# Fitting a nanobody to the antiterminator Rof

The starting design is a 117-residue nanobody that meets Rof, a bacterial transcriptional antiterminator, mainly through CDR2 and CDR3. All structures and binding outcomes here are predictions, with no measured affinities behind them.

Target sequence: MVKEADGYQPIDCALHDELLARATLRRPVELSYLDEANEERTVRGRIVDVFARDRAEYLRLEGGLEVRLDKLTRLDGEKVR

Starting nanobody: QVQLVESGGGLVQAGGSLRLSCAASGITISILTMAWYRQDPGKQRALVARIGLAGFADYDDSVKGRFTISRDNAKNTVHLQMNSLKPEDTAVYYCNATRLKGLVEYWGQGTQVTVSS

In silico complex, binder last:
Amino acid sequence: MVKEADGYQPIDCALHDELLARATLRRPVELSYLDEANEERTVRGRIVDVFARDRAEYLRLEGGLEVRLDKLTRLDGEKVR
Amino acid sequence: QVQLVESGGGLVQAGGSLRLSCAASGITISILTMAWYRQDPGKQRALVARIGLAGFADYDDSVKGRFTISRDNAKNTVHLQMNSLKPEDTAVYYCNATRLKGLVEYWGQGTQVTVSS
């Protein structure tokens, strides 16, 4: 089994800044991420915040979805990482 | 040296209000997730409120609607406005910060809040 919080890999500083800027401006984004089954999911919405919890970094979308930042694969169609 | 220093605790009657402050030095809070925890004797510290870098606040259900966390990046402070206090809110309250890059965690020394009947 893959441990979600264990093995968190910090993301690039530029991506941090980009995500925070999006959260501040509350503009809609399209993002893709790997879910618990390692399957890529794509979602649209507004990022409402970026934060740390349980030794990992997350973003929160409107509606309550939280995505661990090292699971992101795309931001507005552009590959991240 | 990074320091978090809490103030504003004390004794208050039930139904009253207190405002806790946390002053940070040695680091700007603009890059930190800020939180308040509280600790009852013999228990682990429990989250009371957390505020992310963009200002979205989360609360424990027991304080929702009564407590408000806020951040003032210009003054490098975080506050917890505690209204409608109950005796079960009696605890030591700790300021907590986590830097996203590196996930470095910082703790204050705690401030006692005592709510009497």

Numbering runs sequentially along each chain, without an antibody numbering scheme. The binder's CDR2 lies along a target strand, where the backbone of binder residues 53 to 56 hydrogen-bonds to target D49. In CDR3, binder L100 rests against the target's H16, V50, F51, A52 and E57, while T33 in CDR1 bonds to the backbone of target A52. Each round edits the parent, meaning the best binder so far.

## Round 1

Q: What does G52E+A54S+L103S do?

A: Predicted binding is greatly reduced, and the parent stays. The variant cannot be placed reliably, so its contacts are unknown. Glutamate may crowd the target's acidic D49, and serine may poorly replace binder L103 against the target's Y8, R55, A56 and E57, but no edit is isolated.

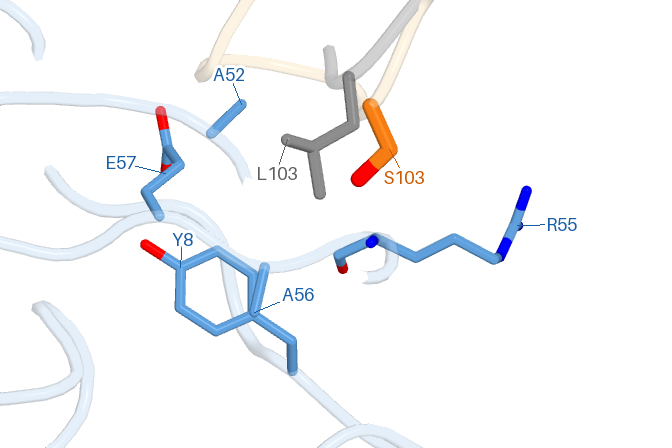
L103S, laid onto the parent's pose near target Y8, R55 and E57, with old side chains gray, new ones orange and target residues blue. The close-ups each come from a single predicted structure, whose polar contacts are dashed; the description keeps to bonds found in a majority of the models.

## Round 2

Q: How does A54I fare in CDR2?

A: Predicted binding is essentially unchanged, so the edit is not kept. Isoleucine retains alanine's backbone bond to target D49 and also reaches the target's L20 and A23. This hydrophobic patch seems to accept a larger side chain, with no clear benefit here.

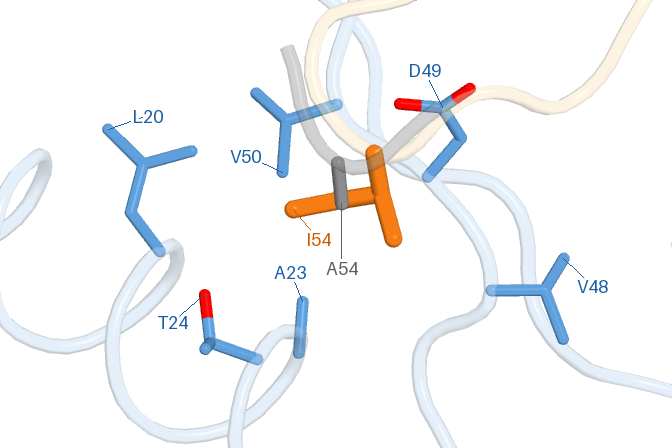
A54I near target L20, A23 and D49.

## Round 3

Q: What about G55H+F56V?

A: The calculation strongly disfavors the pair, and it is dropped. No dependable pose emerges. Both original residues bond to target D49 through their backbone, and binder F56 also covers target V48 and R60. Histidine might strain the turn, or valine might cover too little.

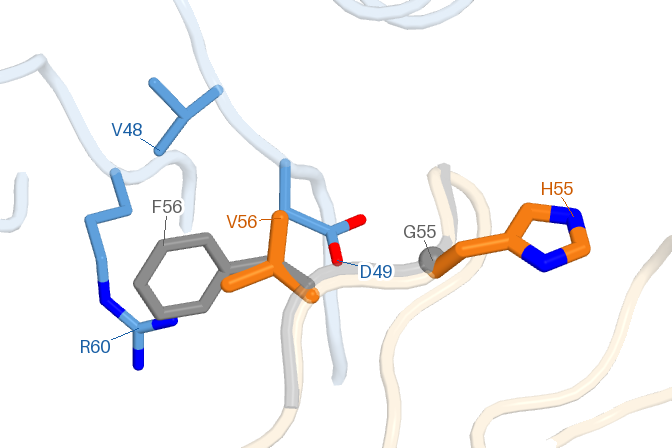
G55H and F56V near target V48, D49 and R60.

## Round 4

Q: What follows from T33I+D58E?

A: The predicted effect is strongly negative, leaving the parent in place and the variant's position uncertain. Isoleucine lacks the hydroxyl that binder T33 offers the backbone of target A52. Glutamate keeps the charge of binder D58 but could misalign its salt bridge with target R60.

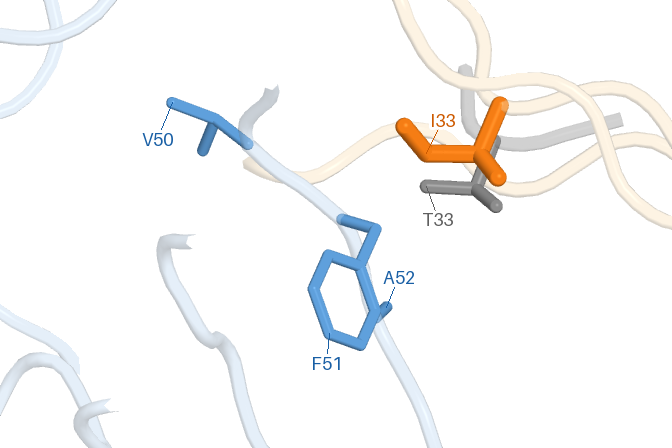
T33I near target V50, F51 and A52.

## Round 5

Q: How does F56L compare with the parent?

A: Predicted affinity is lower, and the edit is set aside. Leucine still meets the target's D49 and R60 but loses V48, suggesting that the ring's reach helps in this parent.

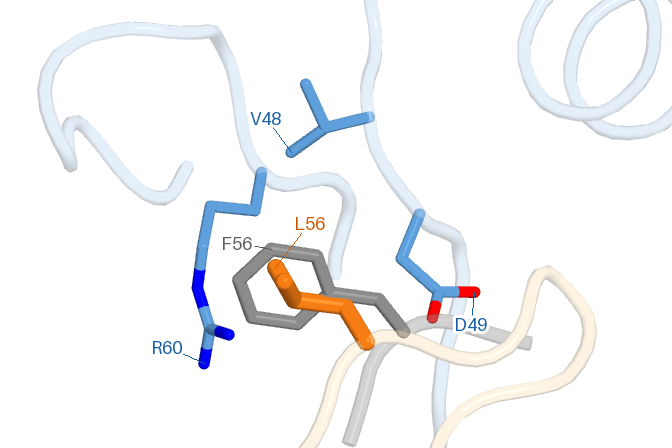
F56L near target V48, D49 and R60.

## Round 6

Q: What happens with T33F+L53Y?

A: The pair is computed to be highly unfavorable and is discarded, with no trustworthy pose to inspect. Phenylalanine cannot supply threonine's side-chain hydrogen bond to target A52. Tyrosine may be too bulky where binder L53 touches target L20 and pairs its backbone with target V50.

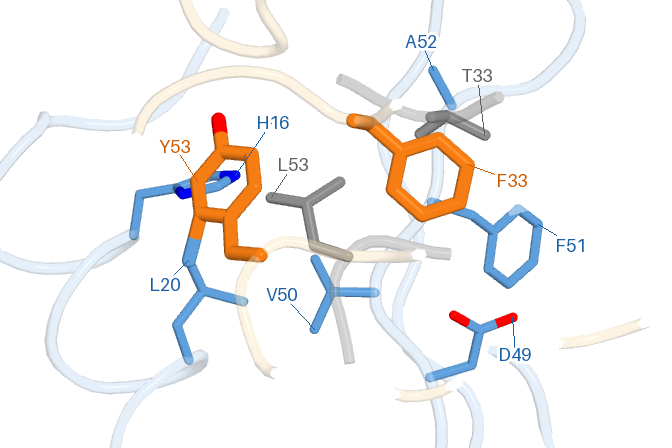
T33F and L53Y near target L20, V50 and A52.

## Round 7

Q: What does L100N+K101S do in CDR3?

A: Predicted binding is improved, making this the new parent. Asparagine gives up leucine's contacts with the target's V50, F51 and A52 but hydrogen-bonds to target H16. Serine only grazes target C13, where lysine rested. The new bond or the smaller side chain at 101 could be responsible.

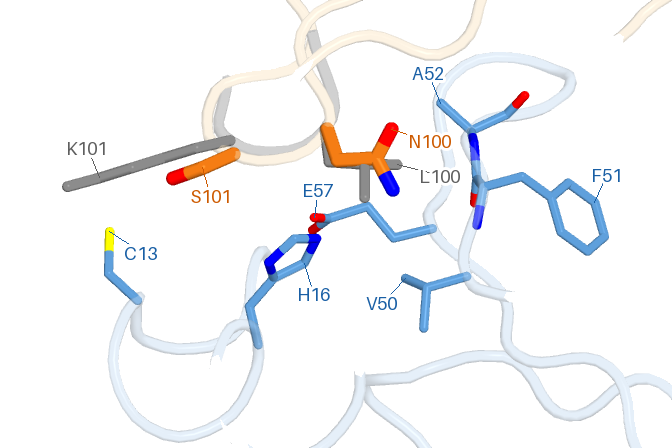
L100N and K101S near target C13, H16 and E57.

## Round 8

Q: Where does I29L+A54I+N100L lead?

A: The calculation favors it, and all three edits carry forward. The pose shifts, and the restored binder L100 now lies against the target's V2, Y8, R55, A56 and E57. Binder R99 takes over the hydrogen bond to target H16 and forms a salt bridge with target D17.

Binder I54 touches the target's L20, A23 and V48, while binder F56 lets go of that valine. Position 29 makes no lasting target contact. The rearrangement plausibly explains the gain, though no single edit can claim it.

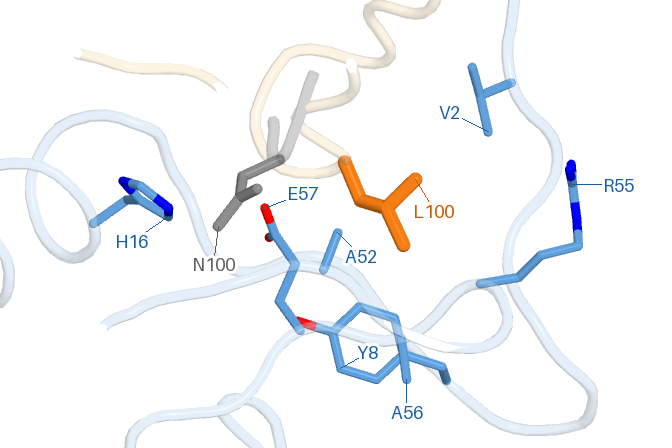
N100L near target Y8, H16, R55 and E57.

## Round 9

Q: What is the effect of T98L?

A: Predicted affinity is higher, so leucine joins the parent. Both side chains touch target A52, and the contacts alone do not explain the gain. A larger nonpolar group may fit that alanine better.

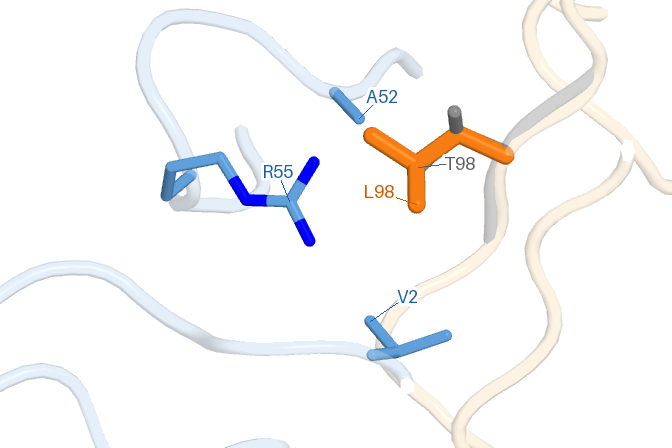
T98L near target V2, A52 and R55.

## Round 10

Q: How does G55H+S101L fare?

A: Predicted binding is sharply reduced, and neither edit stays. In this parent, binder S101 hydrogen-bonds to the backbone of target I11 and C13. Leucine loses those bonds, and binder R99 loses its bond to target H16. Histidine keeps the backbone bond to target D49, so suspicion leans toward position 101, without proof.

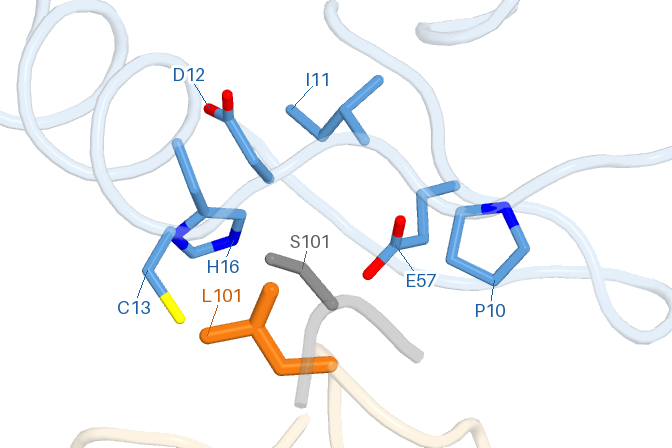
S101L near target I11, C13 and H16.

## Round 11

Q: What about L100F+S101I?

A: This pair is strongly disfavored by the calculation and is dropped. The pose moves, with phenylalanine leaving leucine's site by target Y8 and P10 for the target's H16, V50, F51 and L69. Isoleucine touches target H16 but makes none of serine's hydrogen bonds. Added bulk appears to unseat the loop.

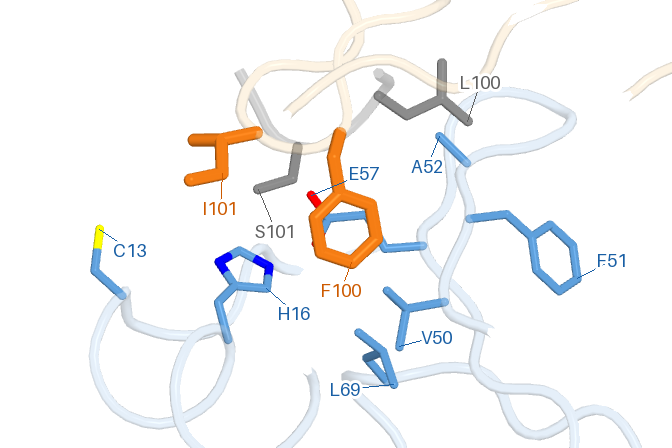
L100F and S101I near target H16, F51 and L69, with the old binder laid onto the new pose.

## Round 12

Q: What comes of G52D+L98V?

A: The predicted effect is severely negative, so the parent stands. No pose can be assigned with confidence. Aspartate would bring negative charge near target D49, which glycine only brushes, while valine shortens the side chain facing target A52. Either could hurt.

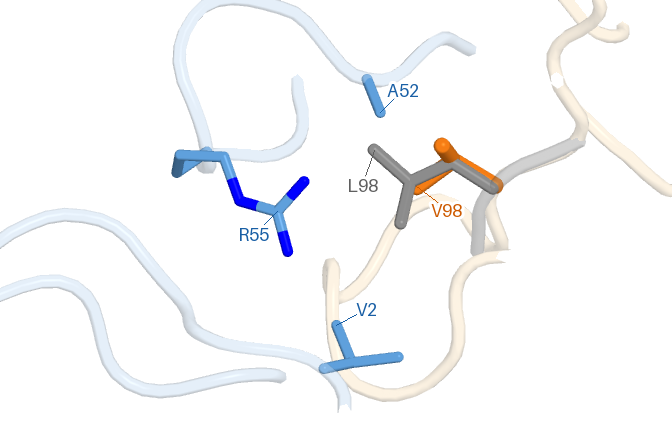
L98V near target A52 and R55, laid onto the parent's pose.

## Round 13

Q: What does S101N do?

A: Predicted affinity is much lower, and serine remains. Asparagine loses the hydrogen bonds to the target's I11, C13 and E57, and binder R99 comes away from target H16. Polarity alone seems insufficient, as the site probably needs serine's short reach.

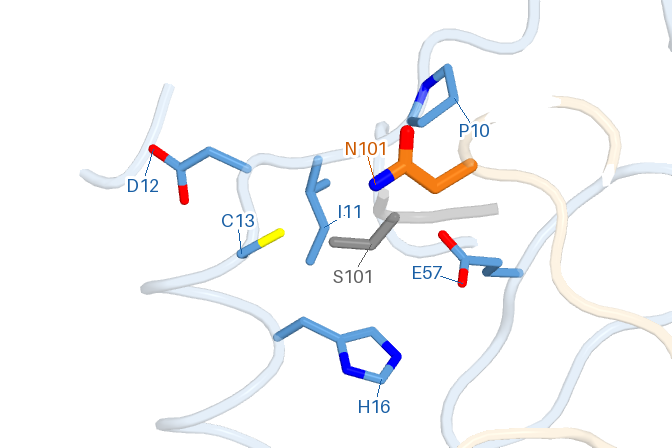
S101N near target I11, C13 and E57.

## Round 14

Q: How does T33S+L100P compare?

A: It is computed to be very unfavorable and is not kept. Serine preserves the hydrogen bond to target A52. Proline, which has no backbone NH, loses leucine's bond to target E57 and most of its packing, and the salt bridge from binder R99 to target D17 breaks. Proline is the likelier cause, though it is not tested alone.

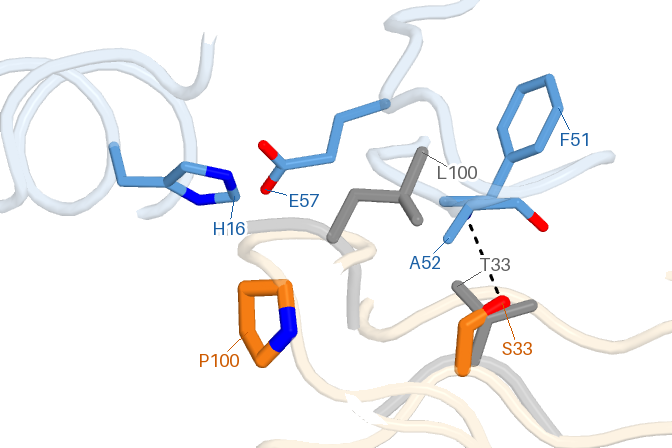
T33S and L100P near target H16, A52 and E57, with the old binder laid onto the new pose.

## Round 15

Q: What happens with G52R?

A: Predicted binding is greatly reduced, so glycine stays. The variant has no reliable placement. Acidic residues here also appear in heavily disfavored variants, which suggests that the trouble is lack of room beside target residues 49 to 51, whatever the charge.

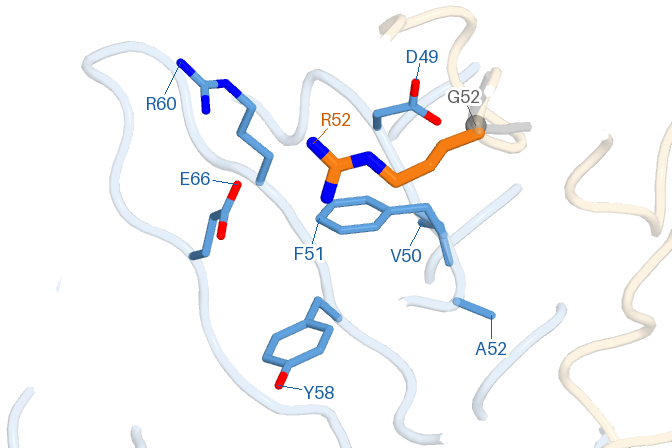
G52R near target D49, V50 and F51, laid onto the parent's pose.

## Round 16

Q: What does S101K do in this parent?

A: The calculation heavily disfavors restoring lysine, and the parent holds. Lysine gains a salt bridge with target D17 but forfeits serine's hydrogen bonds, and the bond from binder R99 to target H16 goes too. The charge pair apparently cannot replace that network.

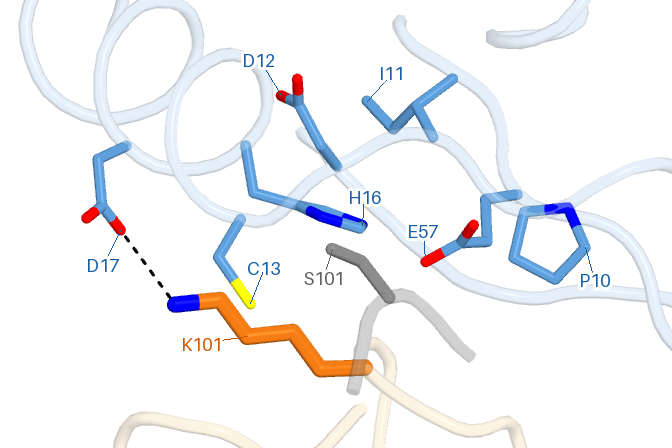
S101K near target C13, H16 and D17.

## Round 17

Q: Where does F56L+V104L lead?

A: The predicted effect is positive, and both edits are kept. Binder L56 trades target R60 for target V48, the contact it loses in round 5. Position 104 has no steady target contact, although binder S101 now also touches target I11. The different outcome could reflect the altered parent or an indirect effect of V104L.

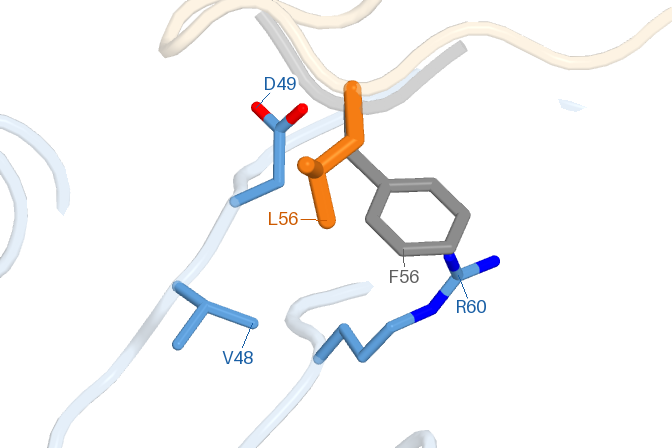
F56L near target V48, D49 and R60.

## What Rof wants from a binder

The best design comes from round 17. It carries I29L+A54I+F56L+T98L+K101S+V104L and has a confidently modelled interface, with predicted binding far better than at the start.

Final nanobody: QVQLVESGGGLVQAGGSLRLSCAASGITLSILTMAWYRQDPGKQRALVARIGLIGLADYDDSVKGRFTISRDNAKNTVHLQMNSLKPEDTAVYYCNALRLSGLLEYWGQGTQVTVSS

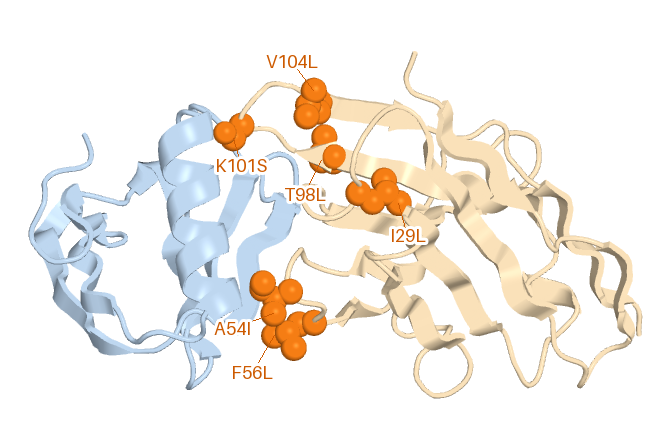
The final complex, with the target pale blue, the binder pale orange and side chains that differ from the start as orange spheres.

In CDR2, the predictions favor a backbone that bonds to target D49, with glycine at binder position 52 and hydrophobic side chains at 53, 54 and 56 covering the target's L20, A23 and V48. The best choice at 56 may depend on its surroundings. Beside target A52, they favor leucine at binder position 98 and retain a small hydroxyl side chain at 33.

In CDR3, the favored arrangement has binder R99 engaging target H16 and D17, binder L100 lying by target Y8 and P10, and binder E105 pairing with target R55. Binder S101 bonds to the backbone of target residues 11 to 13. The clearest things to avoid are a large side chain at binder position 52 and anything longer than serine at 101. Histidine at 55, bulky nonpolar groups at 33, and phenylalanine or proline at 100 also look unfavorable, though each is tested only alongside another edit.